User: The target is a DUF306 domain-containing protein from Mucispirillum: MKKLILSAVLLSLFIFGCKAGNMEEVINKKEYRLATNPKITIGFDNGSVFGSSGVNSYTGSYSIKNGSITFGNMGSTMMMGLEEDMDNETKYLSSLKESLPVKLDKDNNLLIGEYLFIPREK
The starting binder is a nanobody: QVKLEESGGGLVQAGGSLRLSCAASGRTFSILMMGWFRQTPGKERELVAAILVGDGFTHYADSVKGRFTISRDNAKSTVYLQMNSLKPEDTAVYYCAAKDGSGFFDYWGPGTQVTVSS

Backbone model:
């Protein structure tokens, strides 16, 4: 019973092992807003990443391997804003310094670590 | 209300150079990032380079790293793309784009054609 379920999951993951490539195809050229804070955004373009962290804008590189996303060579503007926005921004940008699990749900919402991103309309 | 206008496109031989310019006008104080995108027929636009307002941090797509340089003249709200060692694969319409605090690249120029002959 568990072996059969695990085999079905492994087959789904193997079919969706193209899933990391399929995930990259789905998110490529797309922009998202964070569900809990729409001031935070992320966009993807062929290994490049950019967005707003609430107060500031950021850009850098990304790669996806084995169901995890890793960011590199990140830069950010240095604008000042409301303390709450600055705190949220610092927490968000600090989280991107780690390799994070990444997945899509059935509606193509994007989960990066604990951050749920909703596709931008059009 | 930001307007972007590109210039400097044209025809160049492989191995040659071009410099693109993008002038921003309107509410330019709201711009946080400017970038260059390119599009070949039948493909979606792709990011080429981006520059942050302020300290001038730059980012490049892997395909152009080492050959292209983005820069900004803060006094004129103008962004440049110096394109060296051009290849036929660089042939595209090049668009200037800008991102404000809304978080997205919402401002786009009309584009300038770059054609690299082999």
């Amino acid at each position: 019973m568990k072996k059969l379920i695990l085999s079905a999951v492994l087959l789904s993951l193997f079919i969706f092992g193209c899933k990391a490539g399929n995930m990259e195809e789905v998110i490529n050229k797309k922009e998202y807003r964070l569900a809990t804070n729409p001031k935070i955004t992320i966009g993807f373009d062929n290994g490049s990443v950019f967005g707003s962290s609430g107060v500031n804008s950021y850009t850098g590189s990304y790669s996806i391997k084995n169901g995890s996303i890793t960011f590199g060579n990140m830069g950010s503007t240095m604008m000042m804003g409301l303390e709450e926005d600055m705190d949220n921004e610092t927490k968000y940008l600090s989280s991107l310094k780690e390799s994070l699990p990444v997945k899509l749900d059935k509606d193509n919402n994007l989960l990066i670590g604990e951050y749920l991103f909703i596709p931008r309309e059009k | 209300q930001v307007k972007l206008e590109e210039s400097g496109g044209g025809l160049v031989q492989a191995g040659g150079s071009l410099r693109l310019s993008c002038a921003a006008s309107g509410r330019t104080f709201s711009i946080l990032m400017m970038g260059w995108f390119r599009q070949t027929p039948g493909k979606e636009r792709e990011l080429v380079a981006a520059i942050l307002v302020g300290d001038g941090f730059t980012h490049y797509a892997d395909s152009v790293k080492g050959r292209f340089t983005i820069s900004r003249d803060n006094a004129k709200s103008t962004v440049y793309l110096q394109m060296n060692s051009l290849k036929p694969e660089d042939t595209a319409v090049y668009y200037c784009a800008a991102k404000d605090g809304s978080g997205f690249f919402d401002y786009w120029g009309p584009g300038t054609q770059v054609t690299v002959s082999s």
How does it sit on the target?

Model: It lies across the target's strands and adjoining loops. With each chain numbered sequentially, rather than by an antibody scheme, binder Met33 in CDR1 rests against target Phe50 and Ser57 through Thr59. In CDR2, Leu52 and Phe57 cover target Thr59 and the loop from Met74 to Thr77, while binder His59 hydrogen-bonds to target Ser48. In CDR3, Phe104 sits among target Glu31, Tyr32, Arg33, Thr41 and Arg120, and binder Asp106 forms a salt bridge with that arginine. The framework reaches target Lys29 and Asp45.

All structures and outcomes here are computed predictions, untested by experiment.

User: Do Phe104→His and Asp106→Trp together tend to improve or spoil binding?

Model: They are predicted to spoil it badly. Binder His104 hydrogen-bonds to target Arg120 but gives up the packing against Glu31, Tyr32 and Arg33. Binder Trp106 reaches target Glu31 and Phe50, at the cost of the salt bridge. The new contacts apparently cannot replace the old ones, though neither replacement can be blamed alone.

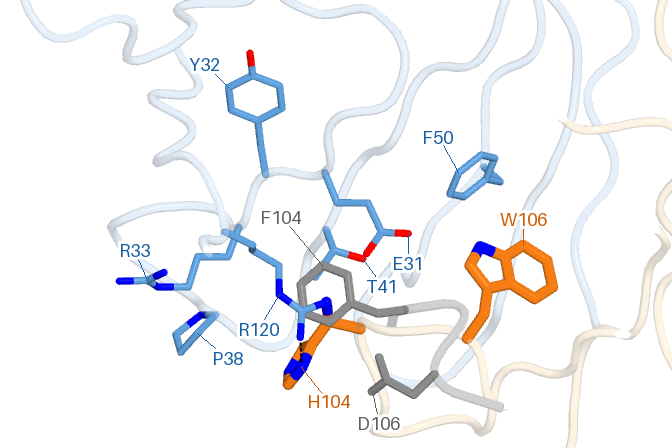
Phe104→His and Asp106→Trp, with old side chains gray, new ones orange and target residues, including Glu31, Phe50 and Arg120, blue. Dashes in these pictures mark polar contacts in a single prediction; the discussion ignores those that don't recur across predictions.

User: Would a variant with Met33→Ser and Phe57→Ser be preferred over the baseline?

Model: No, the baseline, still the starting design, is expected to bind far better. The variant has no reliable placement on the target. Both original side chains touch target Thr59, and two small polar serines probably leave too much of that area uncovered.

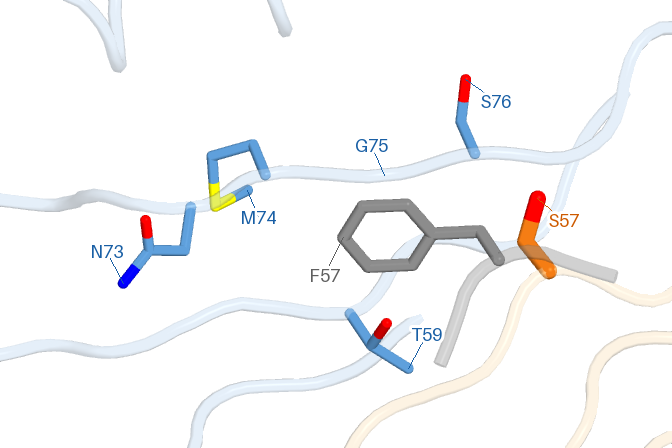
Phe57→Ser beside target Thr59, Met74 and Gly75.

User: Does binding get worse or better with Phe104→Tyr?

Model: Worse, according to the prediction. The ring keeps target Glu31, Thr41 and Arg120 but loses Tyr32 and Arg33, while binder Leu32 picks up target Met79. Tyrosine adds only a hydroxyl, which suggests that this site poorly accommodates extra length or polarity at the ring's tip.

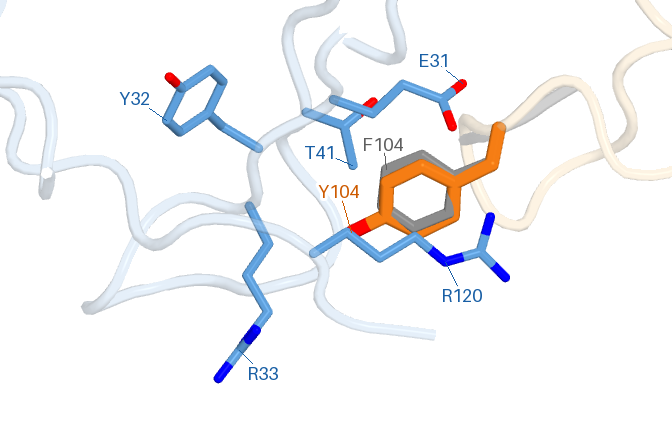
Phe104→Tyr among target Glu31, Tyr32, Arg33, Thr41 and Arg120.

User: Does combining Phe57→Met with His59→Met weaken or strengthen the association?

Model: It greatly weakens the modelled association, and no dependable pose emerges. In the baseline, binder Phe57 lies against target Thr59, Met74 and Gly75, and binder His59 hydrogen-bonds to target Ser48 and the Gly60 backbone. Flexible methionines offer neither flat rings nor comparable hydrogen bonding, and either loss could matter.

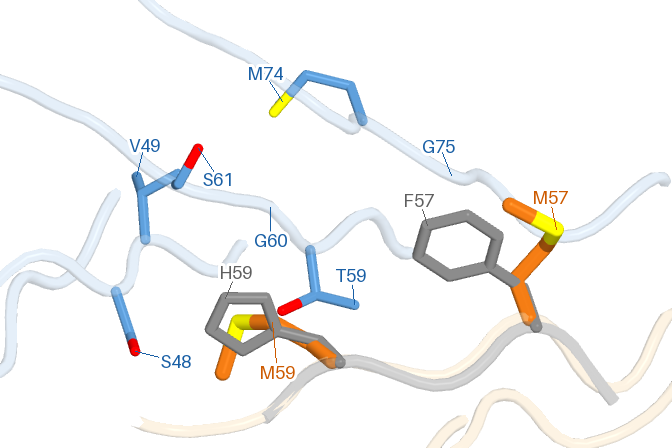
Phe57→Met and His59→Met, overlaid on the earlier design's pose, near target Ser48, Thr59, Gly60 and Met74.

User: Where does Gly54→Asp stand relative to the baseline?

Model: Ahead of it in predicted binding. Gly54 in the binder's CDR2 has no steady contact, whereas aspartate rests against target Thr77 and hydrogen-bonds to the Met78 backbone. Elsewhere, binder Leu47 gains target Phe50, and binder Lys99 loses a hydrogen bond to target Gly51. Reaching farther along the target's loop plausibly explains the gain. This variant becomes the baseline.

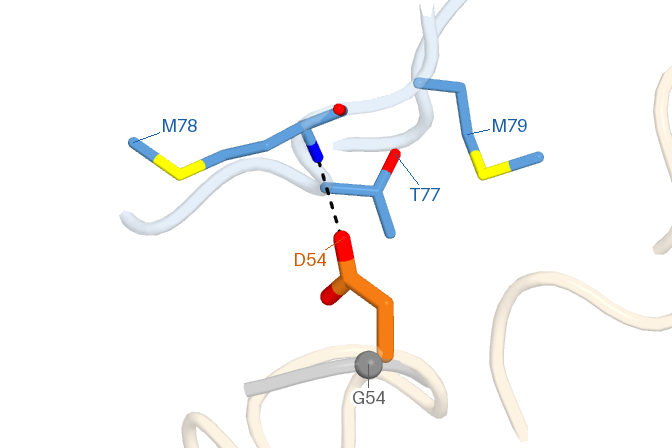
Gly54→Asp beside target Thr77, Met78 and Met79.

User: Report the expected binding outcome of Asp55→Asn with Ser102→Asp.

Model: Likely improved relative to the baseline. Binder Asp55 only grazes target Ser76, while Asn55, whose amide can donate a hydrogen bond, bonds to that residue's backbone. In CDR3, position 102 goes from brushing target Arg33 to forming a backbone hydrogen bond with it. Either replacement could supply the benefit, and both join Asp54 in the baseline.

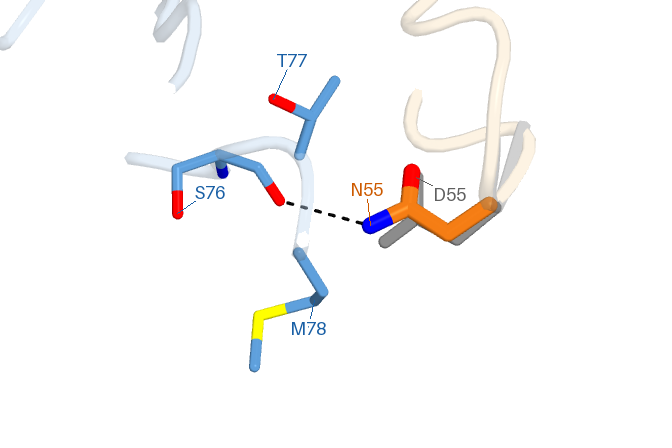
Asp55→Asn beside target Ser76, Thr77 and Met78.

User: Does Phe57→Thr tend to improve or spoil binding?

Model: It tends to spoil predicted binding. The phenyl ring spans target Thr59, Met74 and Gly75, but threonine scarcely reaches Gly75. Binder Met33 and His59 also lose some packing, although binder Phe105 gains a backbone hydrogen bond to target Glu31. The ring seems both to cover this patch and to help seat its neighbours.

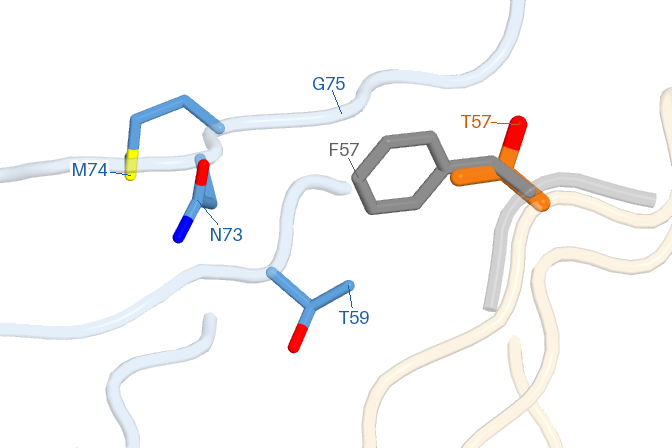
Phe57→Thr near target Thr59, Met74 and Gly75.

User: Would Leu52→Asp be preferred for engaging the target?

Model: No, the baseline is predicted to bind much better, and the variant's position is uncertain. Binder Leu52 nestles against target Thr59, Gly75, Ser76 and Thr77. A carboxylate there would probably have to shed water with no positive partner to compensate.

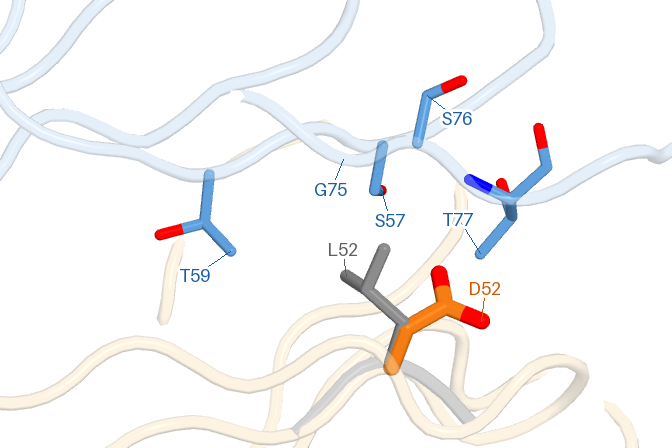
Leu52→Asp, overlaid on the earlier design's pose, near target Thr59, Gly75, Ser76 and Thr77.

User: Is binding worse or better with Asp54→Val?

Model: Most likely neither, as modelled. Valine loses the hydrogen bond to target Met78 but keeps Thr77 and adds Met79. Binder Leu52 and Asn55 gain packing, while binder Leu32 and Met33 lose some. The advantage over glycine may therefore come from having a side chain against this loop, more than from charge. The baseline keeps Asp54.

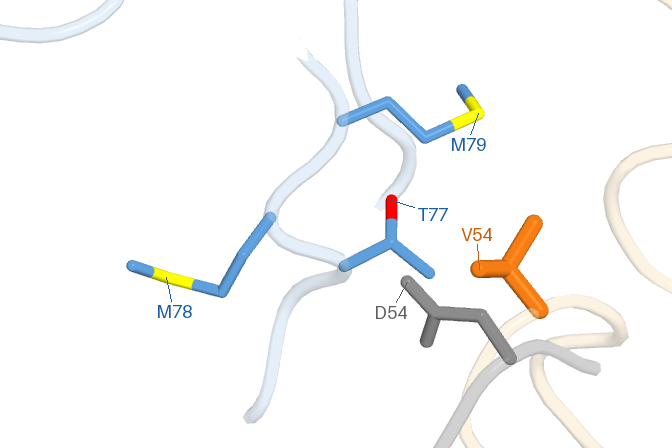
Asp54→Val beside target Thr77, Met78 and Met79.

User: Does Leu52→Arg weaken or strengthen the association?

Model: It is expected to weaken it severely, with no trustworthy bound arrangement. Arginine is long and charged, and probably cannot fit where leucine meets target Thr59 and the adjoining loop. Since both charges fare badly, the position appears to favor a nonpolar side chain.

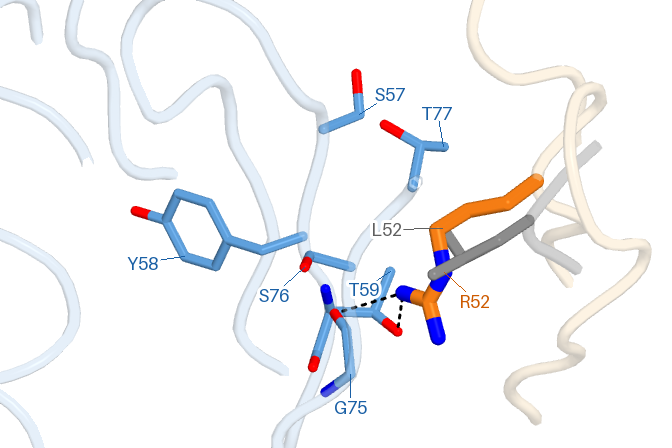
Leu52→Arg near target Ser57, Thr59, Ser76 and Thr77.

User: Where does Ala50→Tyr stand against the baseline?

Model: Far behind in computed binding. Ala50 in the binder's CDR2 only skims target Thr59. Tyrosine reaches target Phe50, but binder Leu47 loses its contact there, and binder Met33 loses target Thr59. CDR3 gains contacts with target Lys39 and Glu31, so contacts alone do not explain so large a drop. The bulky ring may crowd its neighbours.

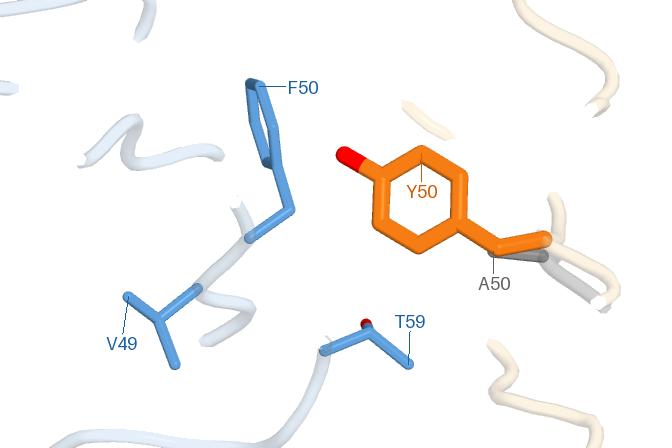
Ala50→Tyr near target Val49, Phe50 and Thr59.

User: Give the expected binding outcome of Phe57→Pro with Asp102→Ala.

Model: Likely impaired relative to the baseline. Proline retains target Gly75 but loses Thr59 and Met74, and binder Asp54 loses its hydrogen bond to target Met78. Binder Ala102 preserves the backbone bond to target Arg33 and touches Lys39. The lost packing echoes the threonine variant at position 57, though the two replacements are not separated here.

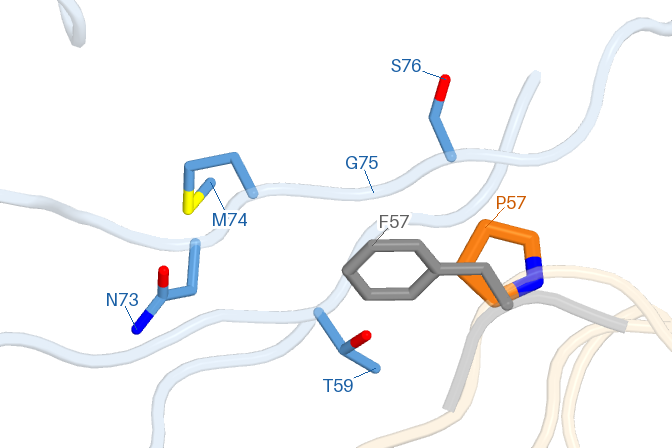
Phe57→Pro near target Thr59, Met74 and Gly75.

User: Do Asn55→Thr and Phe104→Asn tend to improve or spoil binding?

Model: They spoil predicted binding by a wide margin. Binder Thr55 trades the hydrogen bond to target Ser76 for packing against Thr77 and Met78. Binder Asn104 offers only a hydrogen bond to target Arg120 in place of the ring's broad contact, and binder Asp106 loses its salt bridge. Losing the ring is a plausible cause, given the other variants at 104, but Thr55 may contribute.

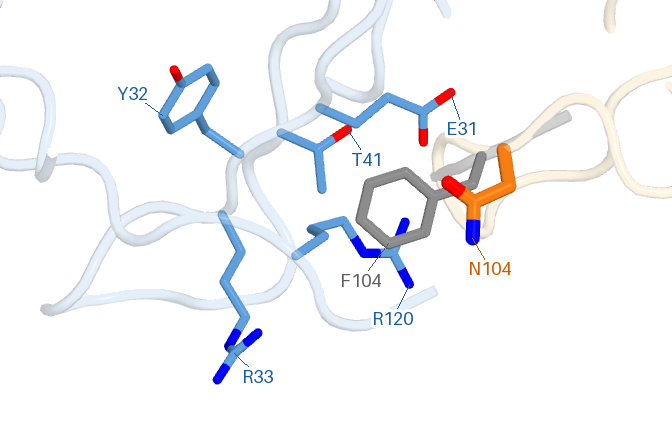
Phe104→Asn among target Glu31, Tyr32, Arg33, Thr41 and Arg120.

User: Would Leu52→Tyr with Phe57→Tyr be preferred over the baseline?

Model: No, the baseline's modelled binding is far better, and the variant cannot be placed with confidence. The original side chains share target Thr59 and Gly75, so enlarging both and adding hydroxyls may overfill a closely fitted patch.

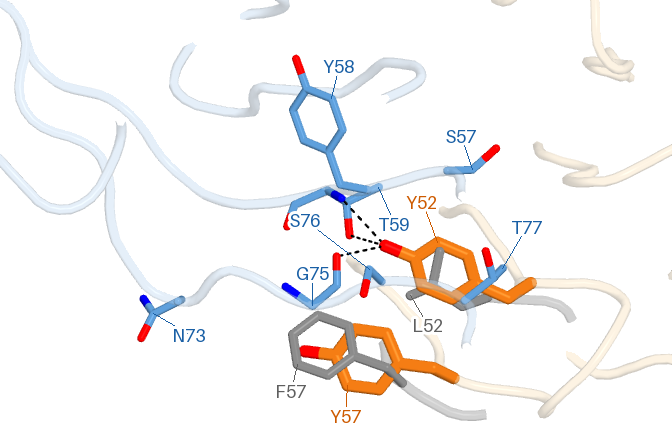
Leu52→Tyr and Phe57→Tyr near target Thr59, Gly75, Ser76 and Thr77.

User: Does binding get worse or better with Lys99→Gln and Asp102→Ser?

Model: Most likely neither, the prediction says. In CDR3, Gln99 keeps lysine's hydrogen bond to target Ser57 but loses Gly51 and Ser52. Binder Ser102 makes its backbone bond to target Thr41 instead of Arg33. Binder Glu44 gains a salt bridge with target Lys29, while some packing disappears elsewhere. Neither replaced charge seems essential, although the effects could offset each other. The baseline stays.

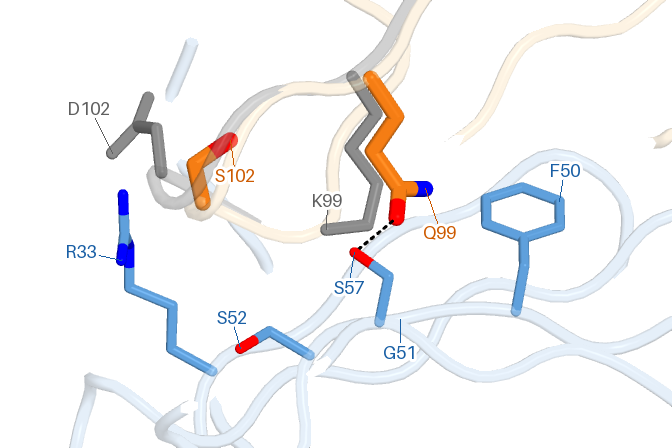
Lys99→Gln and Asp102→Ser near target Arg33, Gly51, Ser52 and Ser57.

User: Does Leu52→Val with Gly103→Asn weaken or strengthen the association?

Model: It sharply weakens the predicted association. The shorter valine holds target Ser76 and Thr77 but misses Thr59 and Gly75. The backbone hydrogen bond from binder position 103 moves from target Thr41 to Ser52, and binder Met33 loses target Phe50. Reduced reach in CDR2, a shifted CDR3, or both could be responsible.

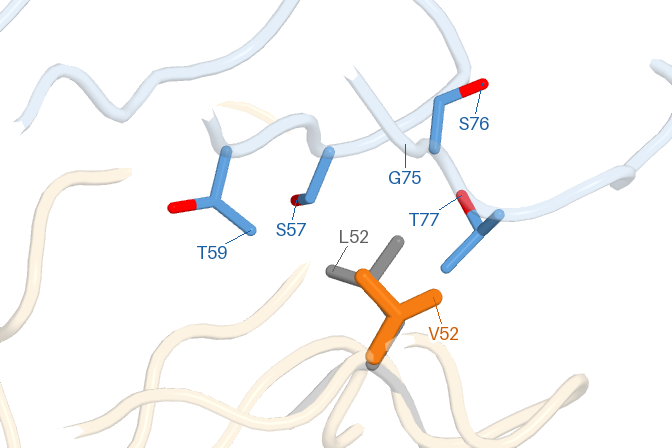
Leu52→Val near target Thr59, Gly75, Ser76 and Thr77.

User: Which design is best overall?

Model: The best predicted binder carries Gly54→Asp, Asp55→Asn and Ser102→Asp: QVKLEESGGGLVQAGGSLRLSCAASGRTFSILMMGWFRQTPGKERELVAAILVDNGFTHYADSVKGRFTISRDNAKSTVYLQMNSLKPEDTAVYYCAAKDGDGFFDYWGPGTQVTVSS
It is expected to bind better than the starting design, and its interface is modelled with confidence.

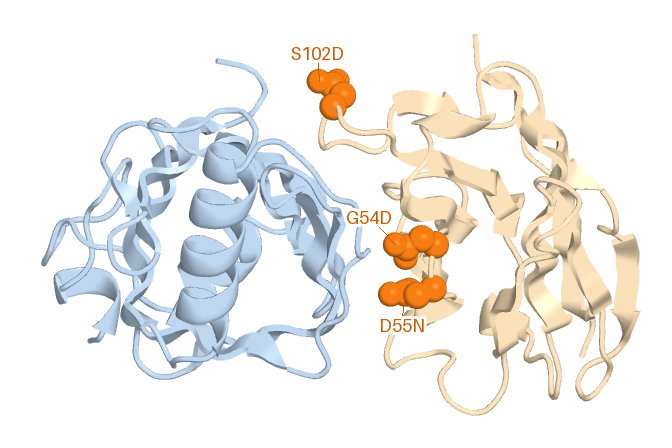
The whole final complex, with the target pale blue, the binder pale orange and side chains that differ from the start as orange spheres.

User: What does this target want from a binder?

Model: The predictions favor two well-fitted nonpolar patches. Binder Leu52 and Phe57 supply a medium aliphatic side chain and a flat ring against target Thr59 and the Met74 to Thr77 loop. Binder Phe104 supplies an unsubstituted ring against target Glu31 through Arg33, Thr41 and Arg120. They also favor keeping the binder's nonpolar Met33, hydrogen-bonding His59, flexible Gly103 and acidic Asp106, though that evidence comes only from paired replacements.

The predicted gains lie at the edges: a side chain at binder position 54, either aspartate or valine, against target Thr77, and binder Asn55 with Asp102, hydrogen-bonding to target Ser76 and Arg33. On the binder, the things to avoid are charge at 52, a bulky ring at 50, loss of the aromatic ring at 57, and more polar substitutes at 104.